Interviewer: What is the target?

Designer: An HxlR-type helix-turn-helix protein from Clostridia, possibly just one domain of it. The site spans helices, strands and a loop.

Interviewer: The target sequence is: MSSHENCPCMAQCPLNRALKLIGGKWKMQILCSLHNNGPTRYNQLKRTLDGVSNTVLAGALRELEVDGLVVRREFLEVPVRVEYDIAEQSRSLIPILDQLGRWCDSLSAEGGNTANSGDDPADNGGAAL

The starting nanobody, numbered sequentially rather than by an antibody scheme, is: QVQLVESGGGLVQAGGSLRLSCAASGFSSGMGPAAWYRQAPGKEREWVAAISSDGSQTRYADSVKGRFTISRDNAKNTVYLQMNSLKPEDTAVYYCNVLIGPEGEEEKDYWGQGTQVTVSA

Predicted starting complex, target first:
């Protein structure tokens, strides 16, 4: 049995492993939301992720927690609560997701004209992901 | 429908003991973290104790520490408050509060209707 890191599209490739961890419609959005907003209660996360069902969100969070990409913390305070947060090991993923998003934006800009200057590449607070 | 039912209250003399139970039903997820609160007549509701969902962590208000013990039996979906060395100032209605969800239902905290504890001098 061999590992071929220079063949990313084979069954053992790192991209396939990445898709298993963060693929699907919601997992990347969950990670980005937790990074941007910090520790978040379940109901607030559900409101932020427009259109996600309770079943899908709860399932995605459980999978992310099992995979070590999200942490679930209980607080024995007044009142008791549970919060979700990005796991430490997931912080290095955020710049990669940002690059993926910029690549997607570049596909739209490829067909556009250059007349609209309103899209300055200003580093808004979001660029500090 | 999620229901929380407290029981085990009653009249007891100072120095006595009572064990309160909070039985939860009507949900498919496990019980999350839970707490006991109490409210004496004419006073604001105050927190008494809390327990994590797996029971590994507990916290107590200073006024009850060393006398009260919170515990849980997740196989029975029940939270307990063992109250020892009771004092007249422990007289109150005791309420349980449990966070339930999100799997199977929306995440929400629930309250029981309360059980009366009266400690006579």
């Amino acid at each position: 049995m061999s590992s071929h890191e220079n063949c990313p599209c084979m069954a053992q490739c790192p991209l396939n492993r990445a898709l298993k961890l963060i693929g699907g419609k919601w997992k990347m959005q969950i990670l980005c939301s937790l990074h941007n907003n910090g520790p978040t209660r379940y109901n607030q996360l559900k409101r932020t992720l427009d259109g996600v069902s309770n079943t899908v969100l709860a399932g995605a969070l459980r999978e992310l927690e099992v995979d070590g990409l999200v942490v679930r913390r209980e607080f024995l305070e007044v009142p008791v609560r549970v919060e979700y947060d990005i796991a430490e090991q997931s912080r290095s993923l955020i710049p990669i997701l940002d690059q993926l998003g910029r690549w997607c934006d570049s596909l739209s800009a490829e067909g556009g004209n250059t007349a609209n200057s309103g899209d300055d590449p200003a580093d808004n607070g979001g660029a500090a992901l | 429908q999620v229901q929380l039912v407290e029981s085990g209250g009653g009249l007891v003399q100072a120095g006595g003991s009572l064990r309160l139970s909070c039985a939860a039903s009507g949900f498919s997820s496990g019980m999350g973290p839970a707490a006991w609160y109490r409210q004496a007549p004419g006073k604001e509701r105050e927190w008494v104790a809390a327990i994590s969902s797996d029971g590994s962590q507990t916290r107590y208000a200073d006024s009850v520490k060393g006398r009260f013990t919170i515990s849980r039996d997740n196989a029975k979906n029940t939270v307990y408050l063992q109250m020892n060395s009771l004092k007249p100032e422990d007289t109150a209605v005791y309420y349980c509060n449990v966070l339930i969800g999100p799997e199977g239902e929306e995440e929400k905290d629930y309250w029981g209707q309360g059980t009366q504890v009266t400690v006579s001098a």

How do we judge swaps in this binder?

Designer: Every structure and effect is computed, not measured. Each trial is compared with the reference, the best design so far.

Interviewer: First come p.Pro33Asn, p.Ala35Lys, p.Thr58Ser and p.Pro102Asn. Pro33 rests on target Glu74, Val80 and Val82, and Pro102 on target Tyr42 and Ala58. How well is this predicted to bind?

Designer: Far less well, the prediction says. No reliable pose emerges, so the cause is unclear.

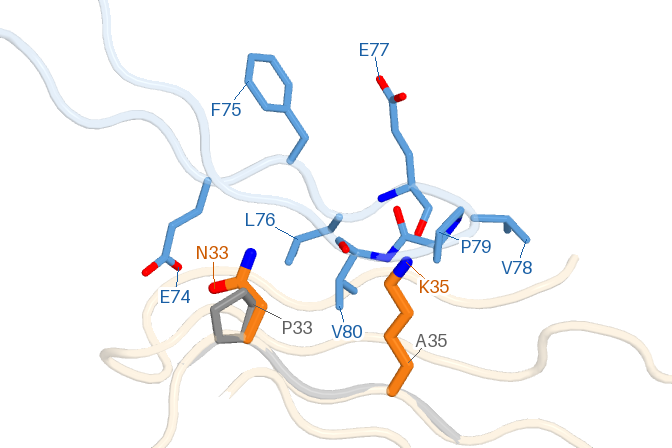
Swaps p.Pro33Asn and p.Ala35Lys, overlaid on the earlier pose near target Glu74 and Val80, with old side chains gray, new ones orange and target residues blue. Here and below, any dashes link polar atoms that lie close in one sampled model; the text goes by what most predictions agree on, which may be fewer bonds.

Interviewer: Next, p.Gln57Met, p.Arg59Ile, p.Glu105Thr and p.Glu107Gln. Arg59 hydrogen-bonds to target Leu76's backbone, Glu105 to target Asn54. The consequence, briefly?

Designer: A steep predicted decline. Met57 and Ile59 lie against target Leu76, and Thr105 against Tyr42 and Tyr84, but that packing apparently cannot replace the lost hydrogen bonds.

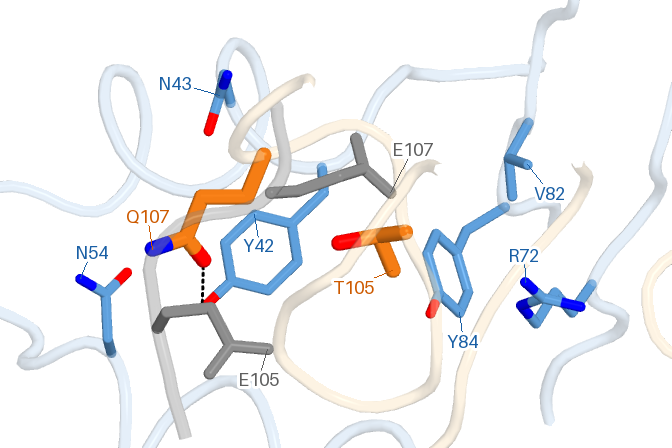
Swaps p.Glu107Gln and p.Glu105Thr near target Tyr42, Asn43 and Asn54.

Interviewer: Are p.Ile51Met and p.Glu103Tyr likely to hurt? Ile51 grazes target Leu76, and Glu103 forms a salt bridge with target Arg62.

Designer: Yes, they are predicted to. Tyr103 leans on Arg62 and gains a backbone hydrogen bond with target Tyr84, but the missing charge pairing may matter more.

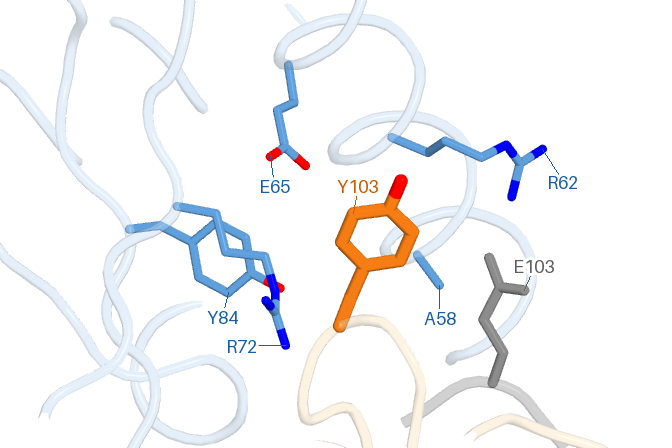
Swap p.Glu103Tyr near target Arg62 and Tyr84, with the old binder overlaid on the new pose.

Interviewer: How about p.Arg59Lys with p.Leu99Phe? Arg59 holds target Leu76, and Leu99 sits against target Arg81 and Val82.

Designer: It is predicted to bind less well. Lys59 keeps the charge but loses the hydrogen bond, and Phe99 only brushes target Val80. Either could be responsible.

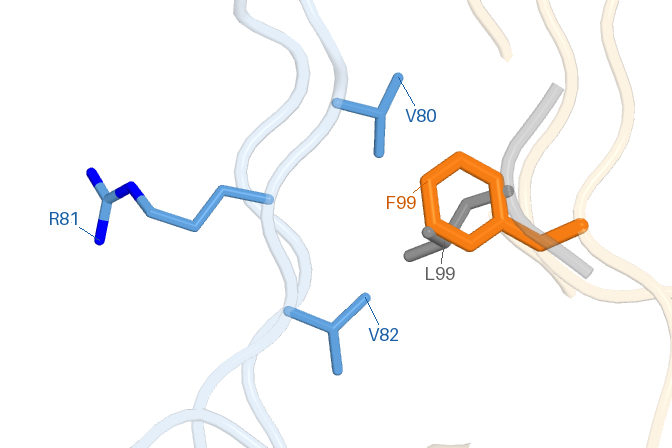
Swap p.Leu99Phe near target Val80, Arg81 and Val82.

Interviewer: Your verdict on p.Ser52Asp and p.Leu99Glu, at positions touching target Leu76 and Val82 respectively?

Designer: A large predicted decline. Asp52 sits near target Glu74, where like charges plausibly repel, and Glu99 puts a charge against greasy Val82.

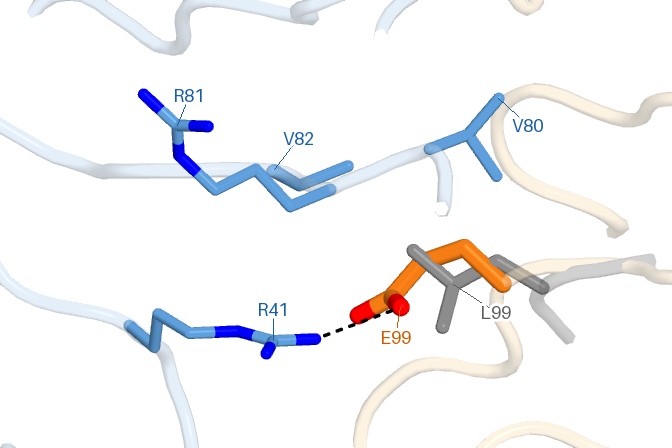
Swap p.Leu99Glu near target Arg81 and Val82.

Interviewer: Do p.Ala50Phe, p.Ser52Pro, p.Arg59Phe and p.Glu103Met hurt? The first three positions touch target Leu76, and the last pairs with target Arg62.

Designer: Yes, they are expected to hurt badly. The binder can't be placed with confidence, though crowding around Leu76 is one guess.

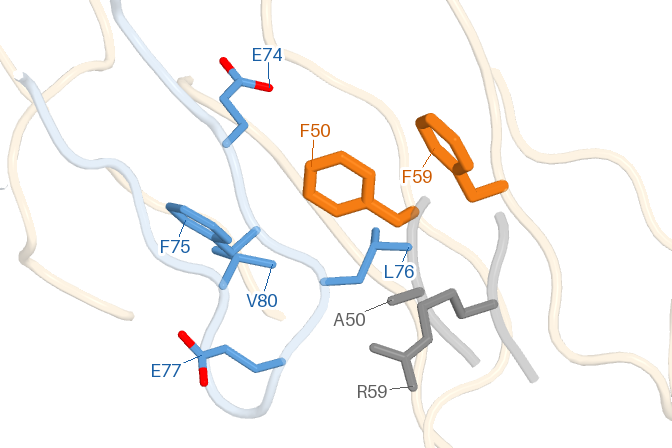
Swaps p.Ala50Phe and p.Arg59Phe near target Glu74 and Leu76.

Interviewer: Now p.Pro33Leu, p.Ile51Val, p.Ser52Gly and p.Pro102Val. Ser52 rests on target Leu76, and the prolines on target Val80 and Tyr42. How is it expected to bind?

Designer: Much less well, as modelled. Val102 has no stable contact, and binder Tyr37 leaves target Val78. Binder Glu106 reaches target Tyr42 and Glu107 pairs with target Arg72, apparently without compensating.

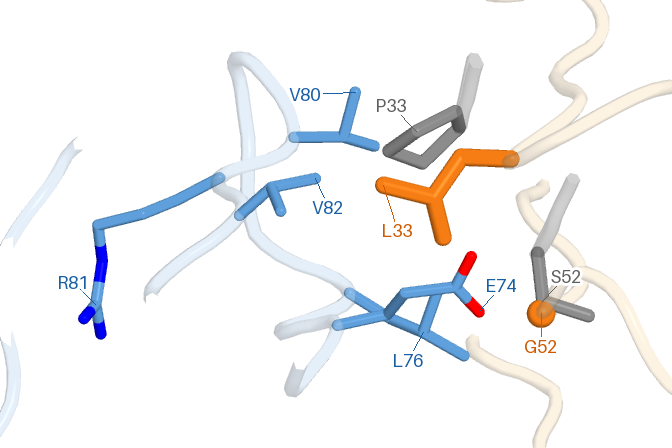
Swaps p.Pro33Leu and p.Ser52Gly near target Glu74, Leu76 and Val80.

Interviewer: And p.Ser53Asp with p.Leu99Phe? Ser53 hydrogen-bonds to target Glu74, and Leu99 touches target Val82.

Designer: A sharp predicted decline, with no dependable pose. Since p.Leu99Phe cost less in its earlier pairing, I suspect the acid facing Glu74.

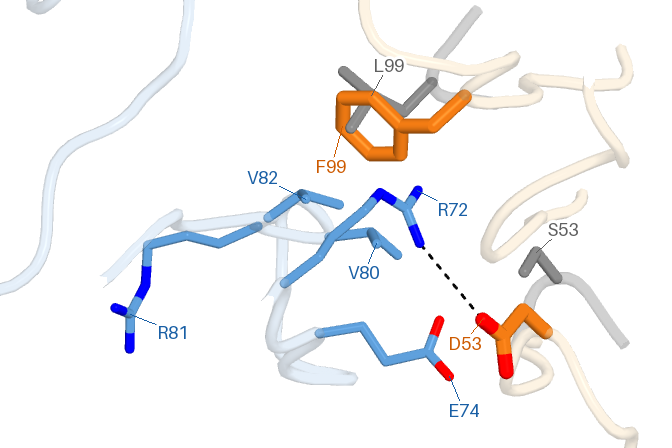
Swaps p.Ser53Asp and p.Leu99Phe near target Glu74 and Val82.

Interviewer: Would p.Pro33Arg, p.Arg59Tyr, p.Glu103Ser and p.Glu107Asp do harm? The old residues contact target Val80, Leu76, Arg62 and Tyr42, respectively.

Designer: Yes, the predicted harm is large. Without a trustworthy pose, I can't divide the blame.

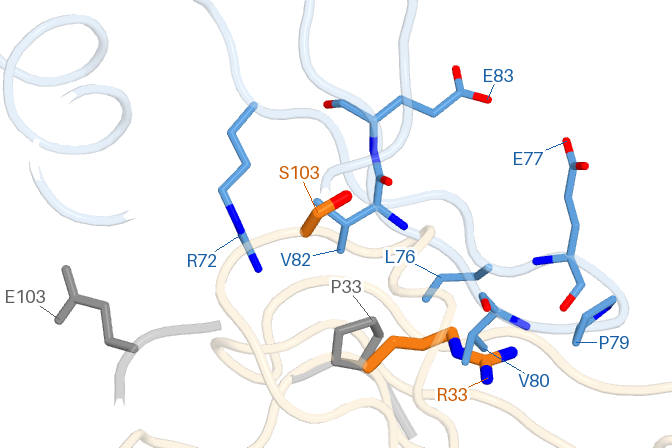
Swaps p.Pro33Arg and p.Glu103Ser, overlaid on the earlier pose near target Arg72 and Val80.

Interviewer: How is predicted binding after p.Asn97Asp and p.Pro102Leu? Asn97 skims target Val80, and Pro102 lies on target Tyr42 and Ala58.

Designer: It is expected to be weaker. Leu102 only grazes Ala58, while binder Glu106 picks up Tyr42. Asp97, near target Pro79, could share the blame.

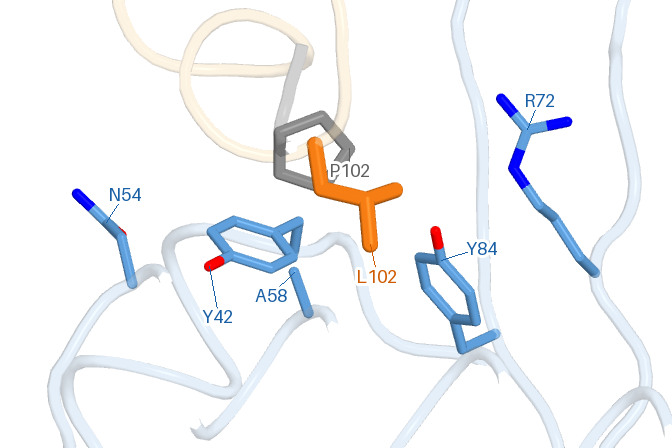
Swap p.Pro102Leu near target Tyr42, Asn54 and Ala58.

Interviewer: What follows from p.Ser53Tyr and p.Pro102Phe? Ser53 bonds to target Glu74, and Pro102's backbone to target Asn54.

Designer: A major predicted decline. No convincing pose forms, perhaps because the rings are too bulky.

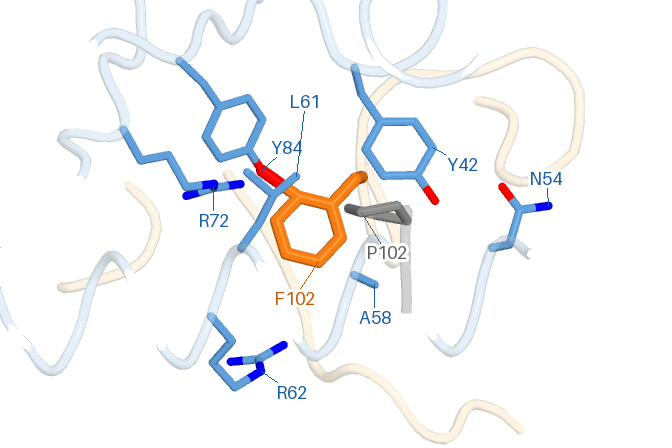
Swap p.Pro102Phe near target Tyr42, Asn54 and Ala58.

Interviewer: Are p.Ala50Glu and p.Pro102Gly likely to hurt? Ala50 touches target Leu76, and Pro102 target Tyr42.

Designer: Yes, severely, by the prediction. The pose is uncertain, but a charge against leucine and a floppier CDR3 loop are both plausible costs.

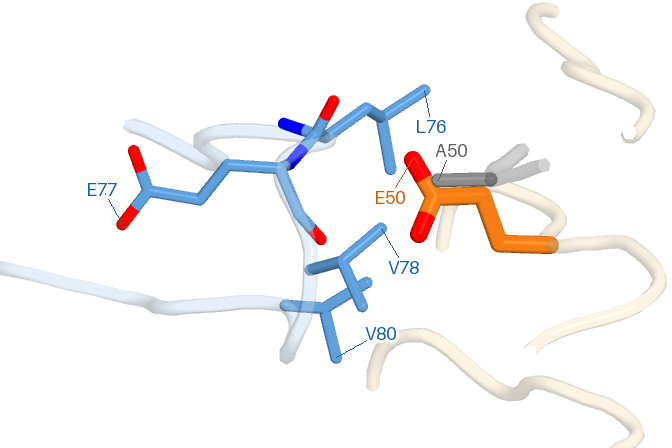
Swap p.Ala50Glu near target Leu76 and Val78.

Interviewer: Take p.Pro33Ala, p.Ile51Val, p.Pro102Ile and p.Asp109Glu. The prolines touch target Glu74 and Tyr42, Ile51 grazes target Leu76, and Asp109 has no lasting contact. How well is it expected to bind?

Designer: It is predicted to bind better, and it becomes the reference. Ala33 gains a backbone hydrogen bond to Glu74, plausibly through the amide hydrogen that proline lacks. Ile102 holds nothing steadily, and Glu109 brushes target Pro79 and Val80. Binder Glu106 meets target Tyr42 and Glu107 pairs with target Arg72, but both also did in the p.Pro33Leu trial, so they can't be the whole explanation.

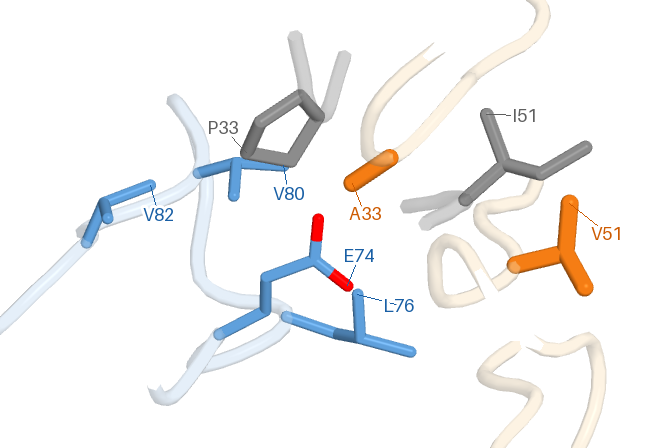
Swaps p.Pro33Ala and p.Ile51Val near target Glu74, Leu76 and Val80.

Interviewer: What about p.Glu106Asp and p.Glu107Ile, at those contacts with target Tyr42 and Arg72?

Designer: A large predicted decline. The shorter Asp106 hardly reaches Tyr42, and Ile107 trades the salt bridge for contact with target Val82. Reach and charge may both count.

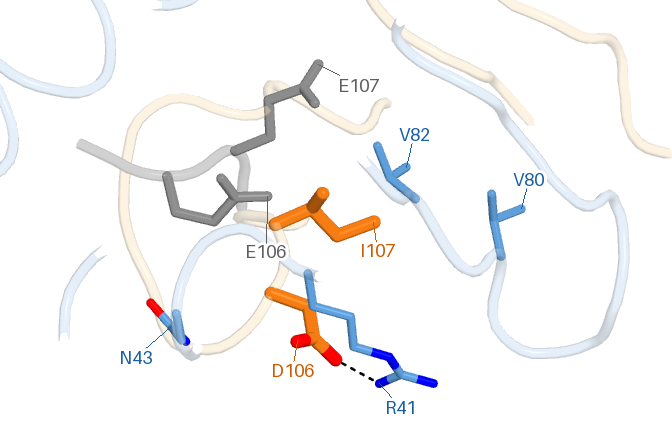
Swaps p.Glu106Asp and p.Glu107Ile near target Asn43 and Val82, with the old binder overlaid on the new pose.

Interviewer: Do p.Gly32Arg and p.Ser52Asn hurt? Gly32 skims target Arg72 and Glu74, and Ser52 target Glu74 and Leu76.

Designer: No, they are predicted to help, and both join the reference. Arg32 forms a salt bridge with target Glu65 and lies along Arg72 despite their like charges. Neutral Asn52 settles against Glu74. Either swap could supply the gain.

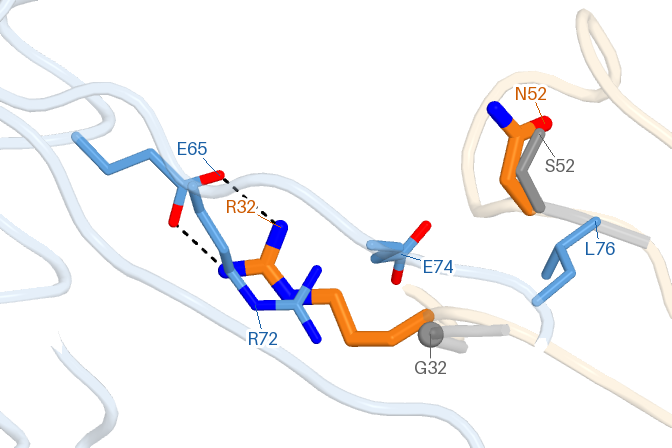
Swaps p.Gly32Arg and p.Ser52Asn near target Glu65, Arg72 and Glu74.

Interviewer: Consider p.Arg32Tyr, p.Ala33Pro, p.Asn52Ser and p.Arg59Glu. The old residues engage target Glu65, Glu74, Glu74 again and Leu76. How is it predicted to bind?

Designer: Far less well, as computed. The pose shifts, and the salt bridges to target Glu65 and Arg72 vanish, as do the hydrogen bonds from binder positions 33 and 59. Regained packing on target Val82 seems a poor exchange.

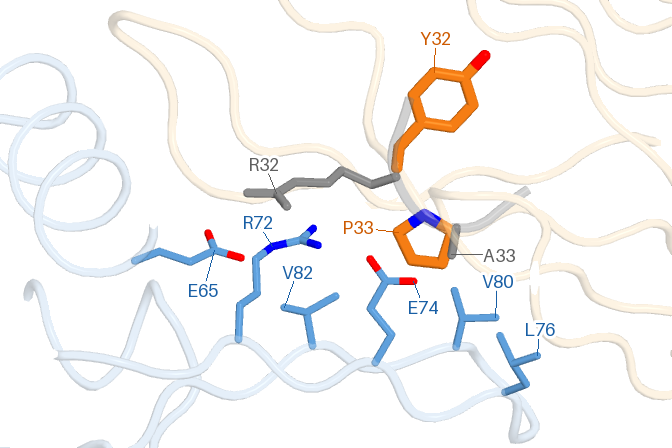
Swaps p.Ala33Pro and p.Arg32Tyr near target Glu65, Arg72 and Glu74.

Interviewer: And p.Arg32Lys, p.Ala33Thr, p.Leu99Met and p.Gly101Pro? Arg32 and Ala33 hold target Glu65 and Glu74, while Leu99 and Gly101 skim target Val82 and Arg62.

Designer: A steep predicted decline. Thr33 adds a hydrogen bond to Glu74, but Lys32 misses Glu65, and binder Tyr37 and Ala50 lose target Val78 and Leu76. Those losses may outweigh the addition.

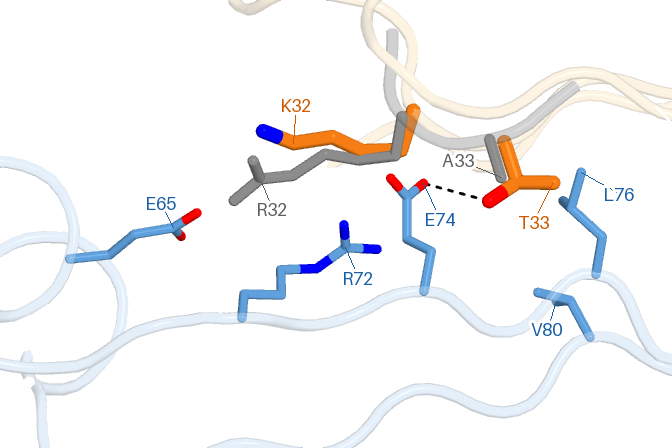
Swaps p.Arg32Lys and p.Ala33Thr near target Glu65, Arg72 and Glu74.

Interviewer: Which design comes out best?

Designer: The one carrying p.Gly32Arg, p.Pro33Ala, p.Ile51Val, p.Ser52Asn, p.Pro102Ile and p.Asp109Glu, with a confidently modelled interface and better predicted binding than the start.

Its sequence is: QVQLVESGGGLVQAGGSLRLSCAASGFSSGMRAAAWYRQAPGKEREWVAAVNSDGSQTRYADSVKGRFTISRDNAKNTVYLQMNSLKPEDTAVYYCNVLIGIEGEEEKEYWGQGTQVTVSA

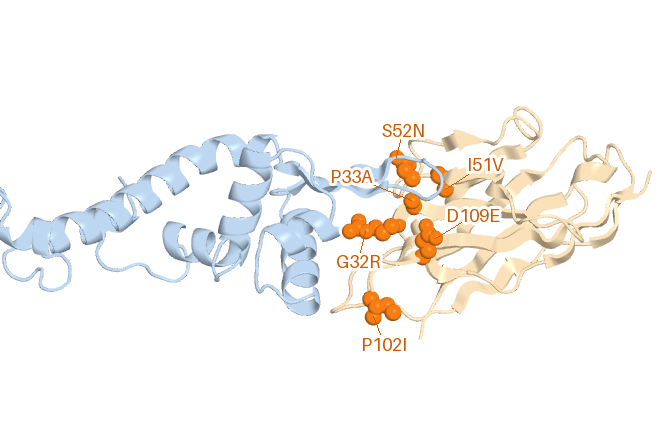
The final complex, with the target pale blue, the binder pale orange and side chains that differ from the start as orange spheres.

Interviewer: So what does this target want?

Designer: The predictions favor hydrogen-bonding partners for target Glu74: the backbone of binder Ala33 and the small, polar Ser53, with neutral Asn52 alongside. At the target's hydrophobic loop, they favor binder Tyr37 and Trp47 on Val78, a small Ala50 on Leu76, and Arg59 bonding to Leu76's backbone. Long charged side chains complete the interface, binder Arg32 pairing with target Glu65, Glu107 with target Arg72, and Glu106 lying on target Tyr42.

They disfavor acids at binder positions 52 and 53, bulk at 50 and 53, and replacing Arg32 or Arg59, even with lysine. Since swaps always came in groups, each preference is an inference.